A binder at this site on GpW, a protein from Sphingomonadaceae, had to cover the small side chains of an alanine-rich helix while accommodating the charges around them. Next door, strands offered backbone hydrogen bonds, but also placed arginine close to glutamate, so a charge attracted by one could be repelled by the other.

Target sequence: MAFSQTDLDTLRAAIASGVMRVRYADGREVTYQSTEAMLTAEQRIMDAIASAPGSGRRRRRAPAWRNGC

Starting nanobody (VHH): EVQLVESGGGLVQPGGSLRLSCAASGFTDDIYMDYWVRQAPGKGLEWVATIFSINGATYYVDSVKGRFTISRDNAKKSLYLQMNSLRAEDTAVYYCARGVMRFDSDGYLIWADDYRGQGTLVTVSS

Backbone model:
Amino acid sequence: MAFSQTDLDTLRAAIASGVMRVRYADGREVTYQSTEAMLTAEQRIMDAIASAPGSGRRRRRAPAWRNGC
Amino acid sequence: EVQLVESGGGLVQPGGSLRLSCAASGFTDDIYMDYWVRQAPGKGLEWVATIFSINGATYYVDSVKGRFTISRDNAKKSLYLQMNSLRAEDTAVYYCARGVMRFDSDGYLIWADDYRGQGTLVTVSS
Repeated sequence: MAFSQTDLDTLRAAIASGVMRVRYADGREVTYQSTEAMLTAEQRIMDAIASAPGSGRRRRRAPAWRNGC
Repeated sequence: EVQLVESGGGLVQPGGSLRLSCAASGFTDDIYMDYWVRQAPGKGLEWVATIFSINGATYYVDSVKGRFTISRDNAKKSLYLQMNSLRAEDTAVYYCARGVMRFDSDGYLIWADDYRGQGTLVTVSS
């Protein structure tokens, strides 16, 4: 399951406006059951983007180093 | 019809401050995010900061956290970037941008369009 920054932005806009129906960039249409489900999805998308090579958004670094990315 | 026009760029010394403005006109959508991207000489575009229209939530790239503040004035239809503690690596052309979200016919929220201004140059030089 691949996610993009645009997908994260679209989901965040939906959360902010109280909308539970989102169409992602690849055409997937999702109707969330609740705001909690949407917040869970937001975290999963953030984690997926952060684990991609070259994303530059990793907030956690190796244990022996500085602030997050 | 739609326009984003940046202003406020210039030459500033390291440690200095500068405020960029972006005037938005012709837009009719209620759900959008405004953001700044920048392009340093010889480099690609780098996202800097975002603010969402509905709830005002903000996000920043790590390299500017604590130094830059994105904000909006809805009455003036303007986006701002307050840049403090400027460093040489902040030298770039700064673009304001708007990503517009709309509902499709089935009621799903979609990423509909993206707009970017012409840019304003910021030079941080000792």

All structures and binding outcomes here were computational predictions, not measurements. Numbering runs sequentially along each chain, without an antibody scheme. Every replacement was in the binder, and each mutant was compared with the parent, meaning the best design up to that point.

Y59F+Y108I changed a CDR2 tyrosine lying against target R12 and a CDR3 tyrosine covering target R21, V22 and E29. The mutant was far inferior by the score, and no reliable binding mode emerged. Losing the ring over the strands was a plausible cause, although the missing Y59 hydroxyl could also have mattered.

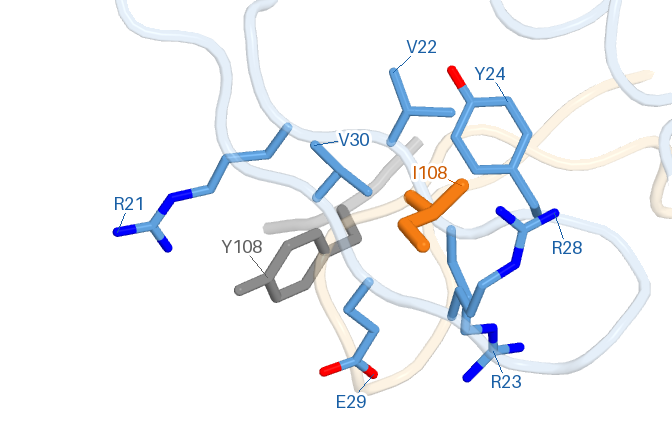
Y108I overlaid on the parent's pose near target R21, V22 and E29, with the old side chain gray, the new one orange and target residues blue. Dashes in these pictures mark polar contacts in a single prediction; the text follows the consensus of the predictions, so the two can differ.

Y108N+W111T replaced that same CDR3 tyrosine and a tryptophan resting on target helix residues T6 and D9. By the score it was inferior, and it could not be placed with confidence. Two small polar side chains probably buried less surface than the aromatics had.

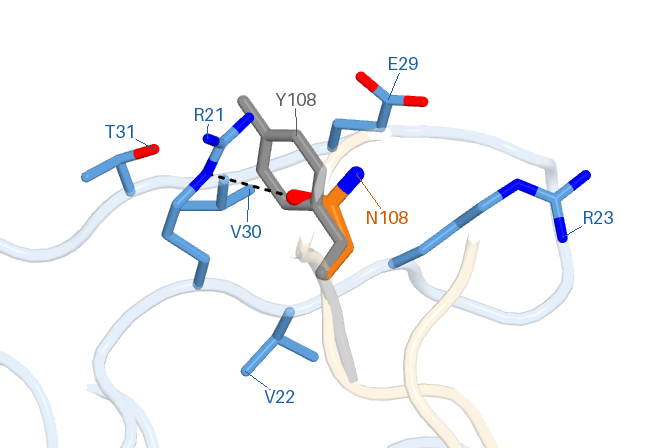
Y108N beside target R21, V22 and E29.

M101F altered a CDR3 methionine that touched target A13. It proved superior by the score and became the parent. The binder shifted, and the phenylalanine reached target D9 and T10 as well as A13, suggesting that a broad, rigid ring covered this helix better than a flexible chain.

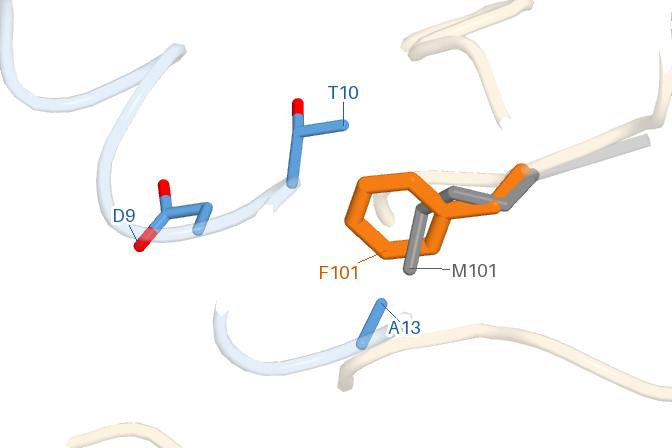
M101F with target D9, T10 and A13, the old binder overlaid on the new pose.

Y59F+D104E involved the tyrosine on target R12 and a CDR3 aspartate that formed a salt bridge with target R23, close to E29. This pair was far inferior by the score. Both arginine contacts survived, but the pose moved and binder Y108 lost a hydrogen bond to target R21. The longer acid may have displaced the loop, though neither replacement was tested alone.

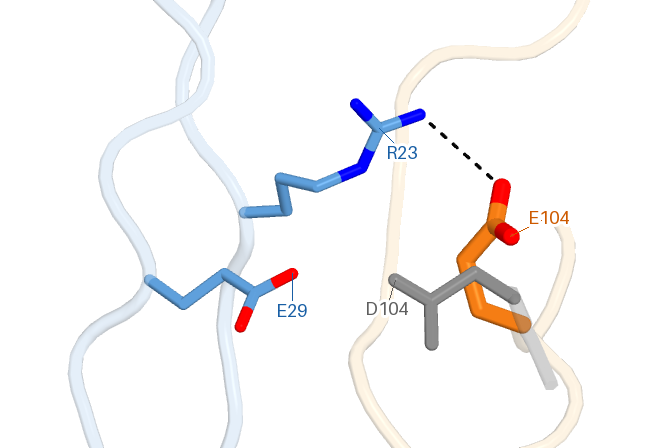
D104E with target R23 and E29.

In N55R+Y108Q, the CDR2 asparagine had touched target A16, while the tyrosine had covered the strands and hydrogen-bonded to target R21. The result was far inferior by the score, with no dependable placement. Ring loss was again a suspect, as was a bulky arginine crowding the helix.

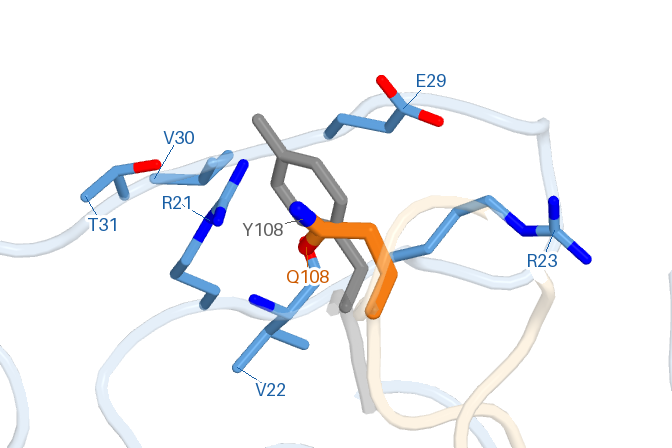
Y108Q overlaid on the parent's pose near target R21, V22 and E29.

F103R exchanged a CDR3 ring that leaned on V19 in a target loop. It was level with the parent by the score and was not kept. Arginine still met V19, presumably through its hydrocarbon stem. New contacts from binder I31 to target S17, and from binder V37 and L45 to target W65, brought no net benefit.

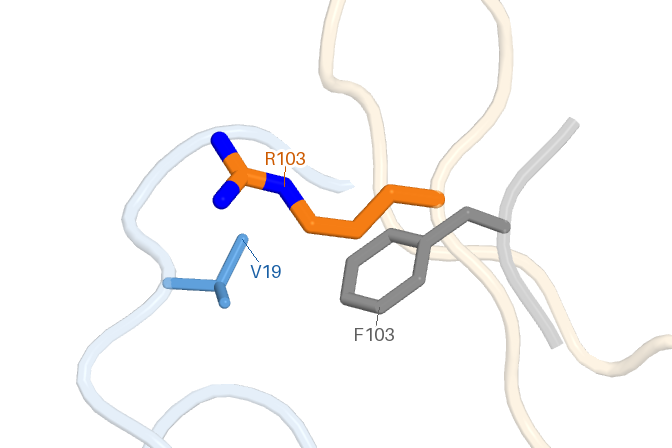
F103R beside target V19.

D104F removed the acid paired with target R23, along with its proximity to the like-charged target E29. By the score this mutant was far inferior, and its position on the target was uncertain. The salt bridge seemed to outweigh any repulsion, although the ring's bulk could have added to the penalty.

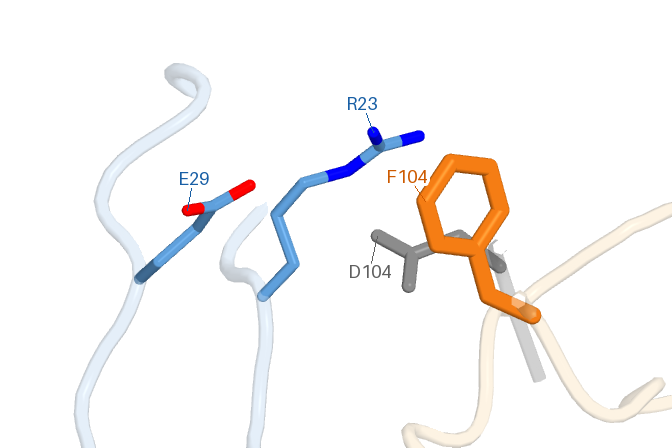
D104F overlaid on the parent's pose near target R23 and E29.

Y108N, now alone, replaced the tyrosine spanning target R21, V22 and E29. It came out far inferior by the score and yielded no trustworthy complex. This isolated the importance of position 108, where asparagine was probably too short and polar to stand in for an aromatic face.

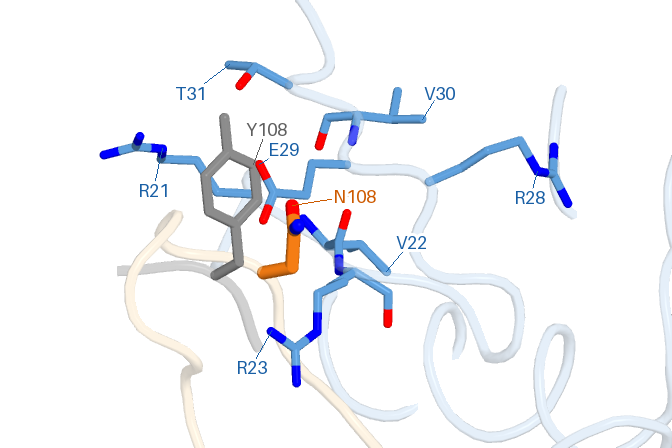
Y108N overlaid on the parent's pose near target R21, V22 and E29.

F103R+D106S changed the ring on target V19 and a CDR3 aspartate that made a backbone hydrogen bond to target R21 while sitting near E29. The mutant was comparable by the score, so the parent stayed. The V19 contact and hydrogen bond persisted, and removing the charge near E29 apparently bought little.

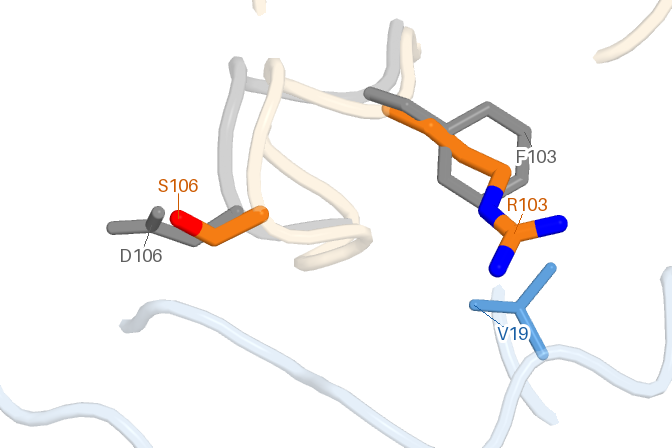
F103R+D106S with target V19.

M33K+Y115W replaced a CDR1 methionine against target D9 and a CDR3 tyrosine with no stable target contact. It was far inferior by the score. Lysine formed a salt bridge with D9, tryptophan grazed target A64, and the pose changed. The new ion pair may not have repaid the cost of stripping water from lysine.

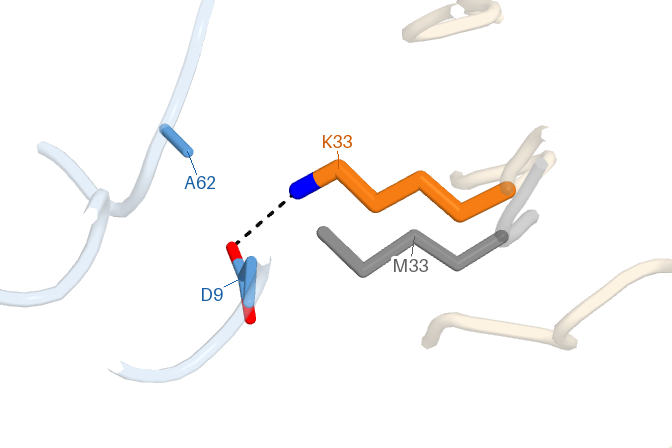
M33K with target D9 and A62.

F52M+Y59Q altered two CDR2 rings, the first on target D9, R12 and A13, the second on R12. By the score it tied with the parent and was set aside. Methionine retained only A13, while glutamine hydrogen-bonded to R12 and binder W47 met target R60, so gains and losses may have cancelled.

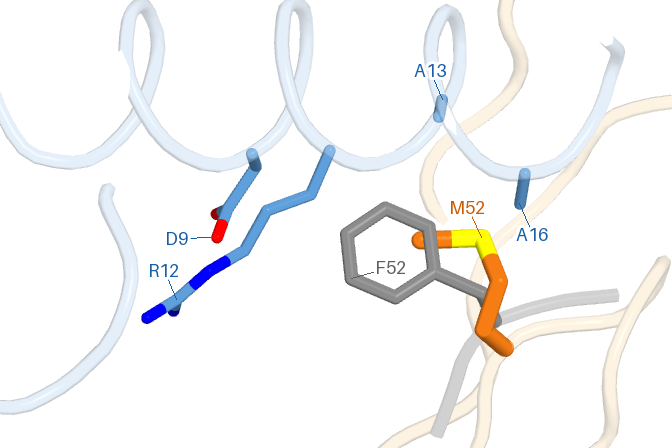
F52M with target D9, R12, A13 and A16.

I110Y+W111P changed adjacent CDR3 residues, the isoleucine on target R23 and the tryptophan on target T6 and D9. The pair was superior by the score, and both were carried forward. In a shifted pose, tyrosine lay against R23, proline touched target T6 and T10, and binder Y108 gained a hydrogen bond to target T31. Aromatic rings pair well with arginine and proline restrains a loop, so either could have helped.

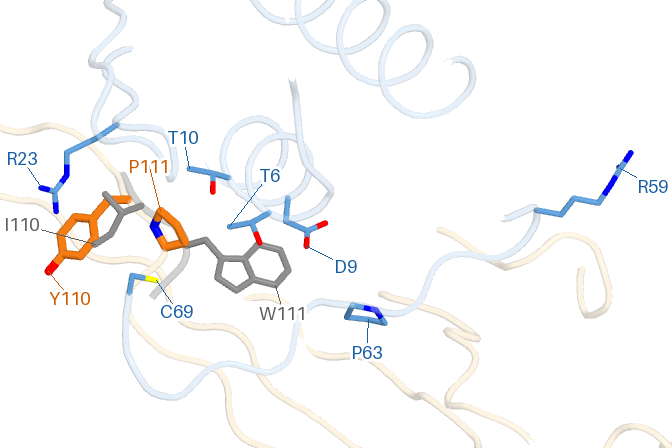
I110Y+W111P with target residues including T6, D9, T10 and R23.

Y59Q+F101Y replaced the tyrosine on target R12 and the phenylalanine over target D9, T10 and A13. This mutant was inferior by the score. Glutamine only brushed R12, and the new tyrosine no longer reached D9. Binder F52 traded target R12 for A16, and binder P111 lost target T6. The helix appeared less snugly covered, but the blame could not be divided.

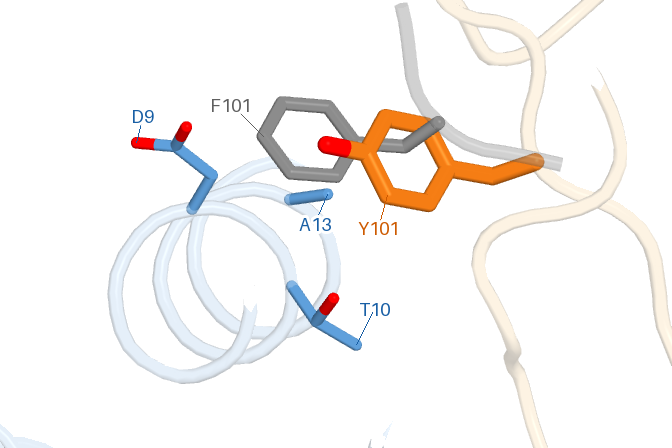
F101Y with target D9, T10 and A13.

M33K+Y108T revisited the methionine on target D9 and the strand-covering tyrosine, now bonded to target T31. By the score it was far inferior. The binder moved, lysine again paired with D9, and threonine hydrogen-bonded to target R21 while touching V22, R23 and E29. Apart from the lost T31 bond, these contacts did little to explain the drop.

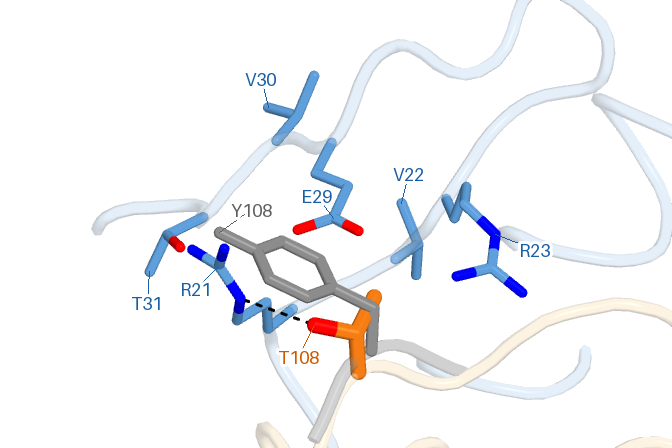
Y108T with target R21, V22, R23, E29 and T31.

F103R+D114S changed the ring on target V19 and a CDR3 aspartate that skimmed target A64 and W65. Superior by the score, it became the parent. Arginine kept V19, serine settled against W65, and the pose adjusted. Binder I31, M33 and V37 gained target S17, W65 and A62 respectively, while binder D106 no longer sat near target E29. Since F103R had been neutral earlier, removing the charge beside W65 was the likelier cause, though that comparison involved a different parent.

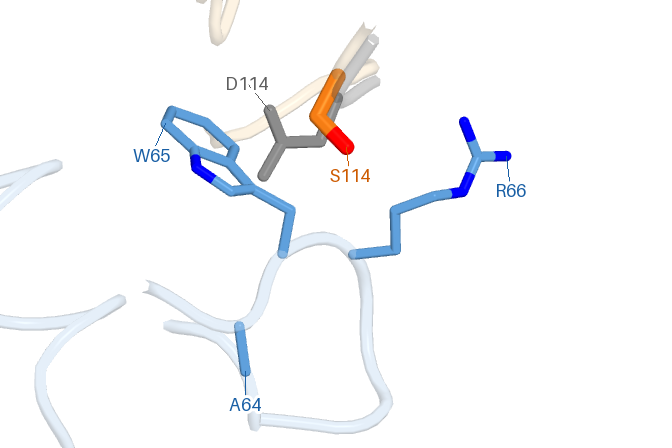
D114S with target A64, W65 and R66.

D106S alone replaced the aspartate with the backbone hydrogen bond to target R21. It was about equal by the score and was not adopted. Serine preserved the bond, as expected for an interaction that did not depend on the acid.

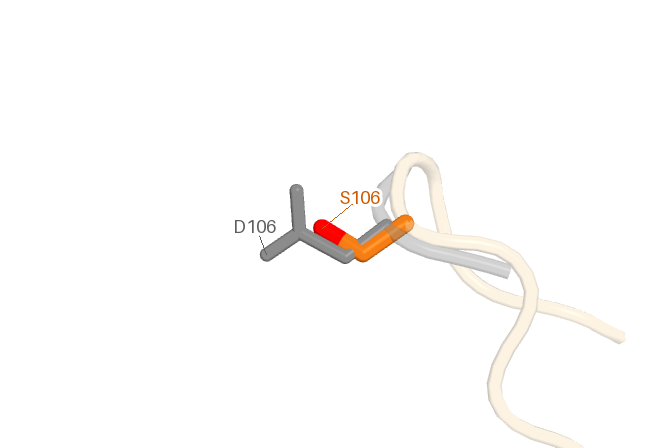
D106S, with no target residue near enough to draw.

G99R added a long side chain where a CDR3 glycine had lightly touched target W65. The mutant matched the parent by the score and was not retained. Arginine found no lasting partner, and in the shifted pose binder M33 and F101 lost W65 while binder V37 lost target A62. Those particular loop contacts therefore seemed dispensable.

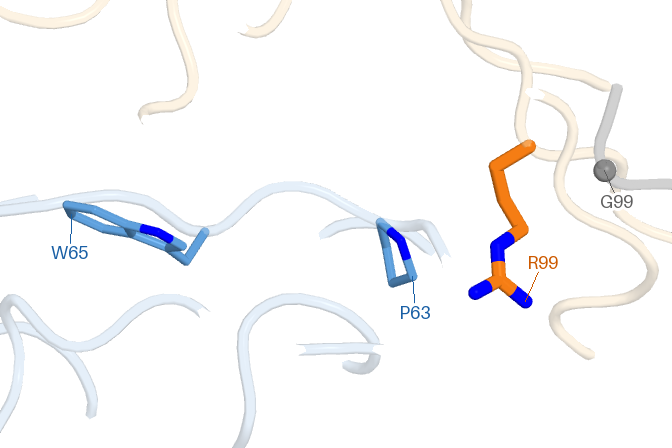
G99R with target P63 and W65.

N55S+L109E changed the asparagine on target A16 and a CDR3 leucine that nestled against target A13 and A14 while pairing its backbone with those of R21 and R23. It was far inferior by the score, with no convincing binding mode. Burying a carboxylate against alanines probably disrupted the strand pairing too, although N55S could have contributed.

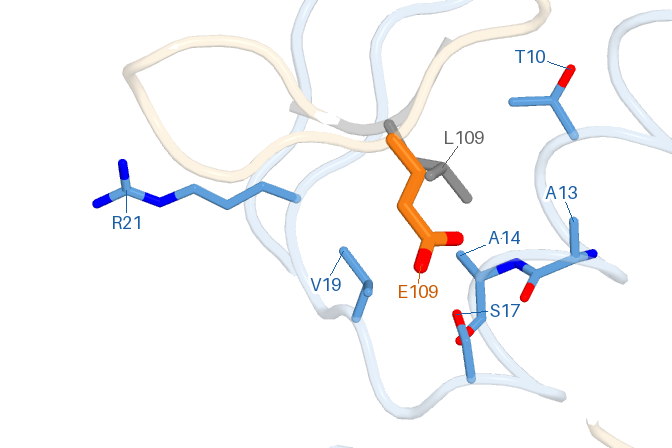
L109E overlaid on the parent's pose near target A13, A14 and R21.

The best design overall carried M101F+F103R+I110Y+W111P+D114S. It was far superior to the start by the score, and its interface was predicted with confidence.

Final sequence: EVQLVESGGGLVQPGGSLRLSCAASGFTDDIYMDYWVRQAPGKGLEWVATIFSINGATYYVDSVKGRFTISRDNAKKSLYLQMNSLRAEDTAVYYCARGVFRRDSDGYLYPADSYRGQGTLVTVSS

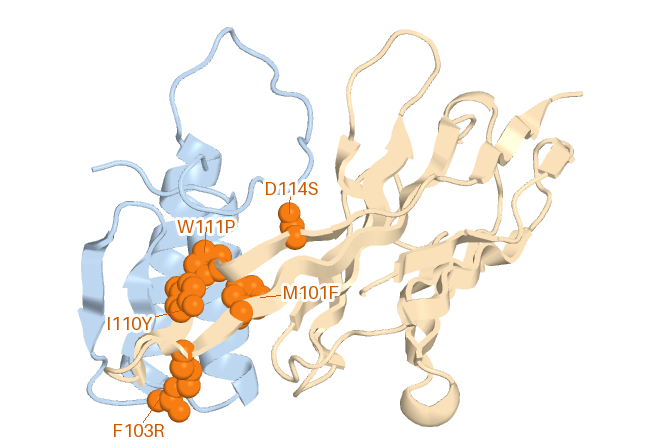
The final complex, with the target pale blue, the binder pale orange and side chains that differ from the start as orange spheres.

The predictions favored a CDR3 that gripped the helix and strands together. Along the strands, that meant tyrosine at 108 over target R21, V22 and E29, aspartate at 104 for target R23, and backbone pairing at 109, whose leucine also covered the helix alanines. On the helix, phenylalanine was preferred at 101. Tyrosine at 110 and proline at 111 were favored as a pair, as was a small neutral residue at 114, beside target W65, together with arginine at 103.

Binder positions 99, 103 and 106 tolerated the replacements tried. The predictions argued most directly against shrinking 108 to a small polar residue or swapping the acid at 104 for a ring. Lysine at 33, phenylalanine at 59 and glutamate at 104 or 109 also looked best avoided, although each was seen only alongside another replacement.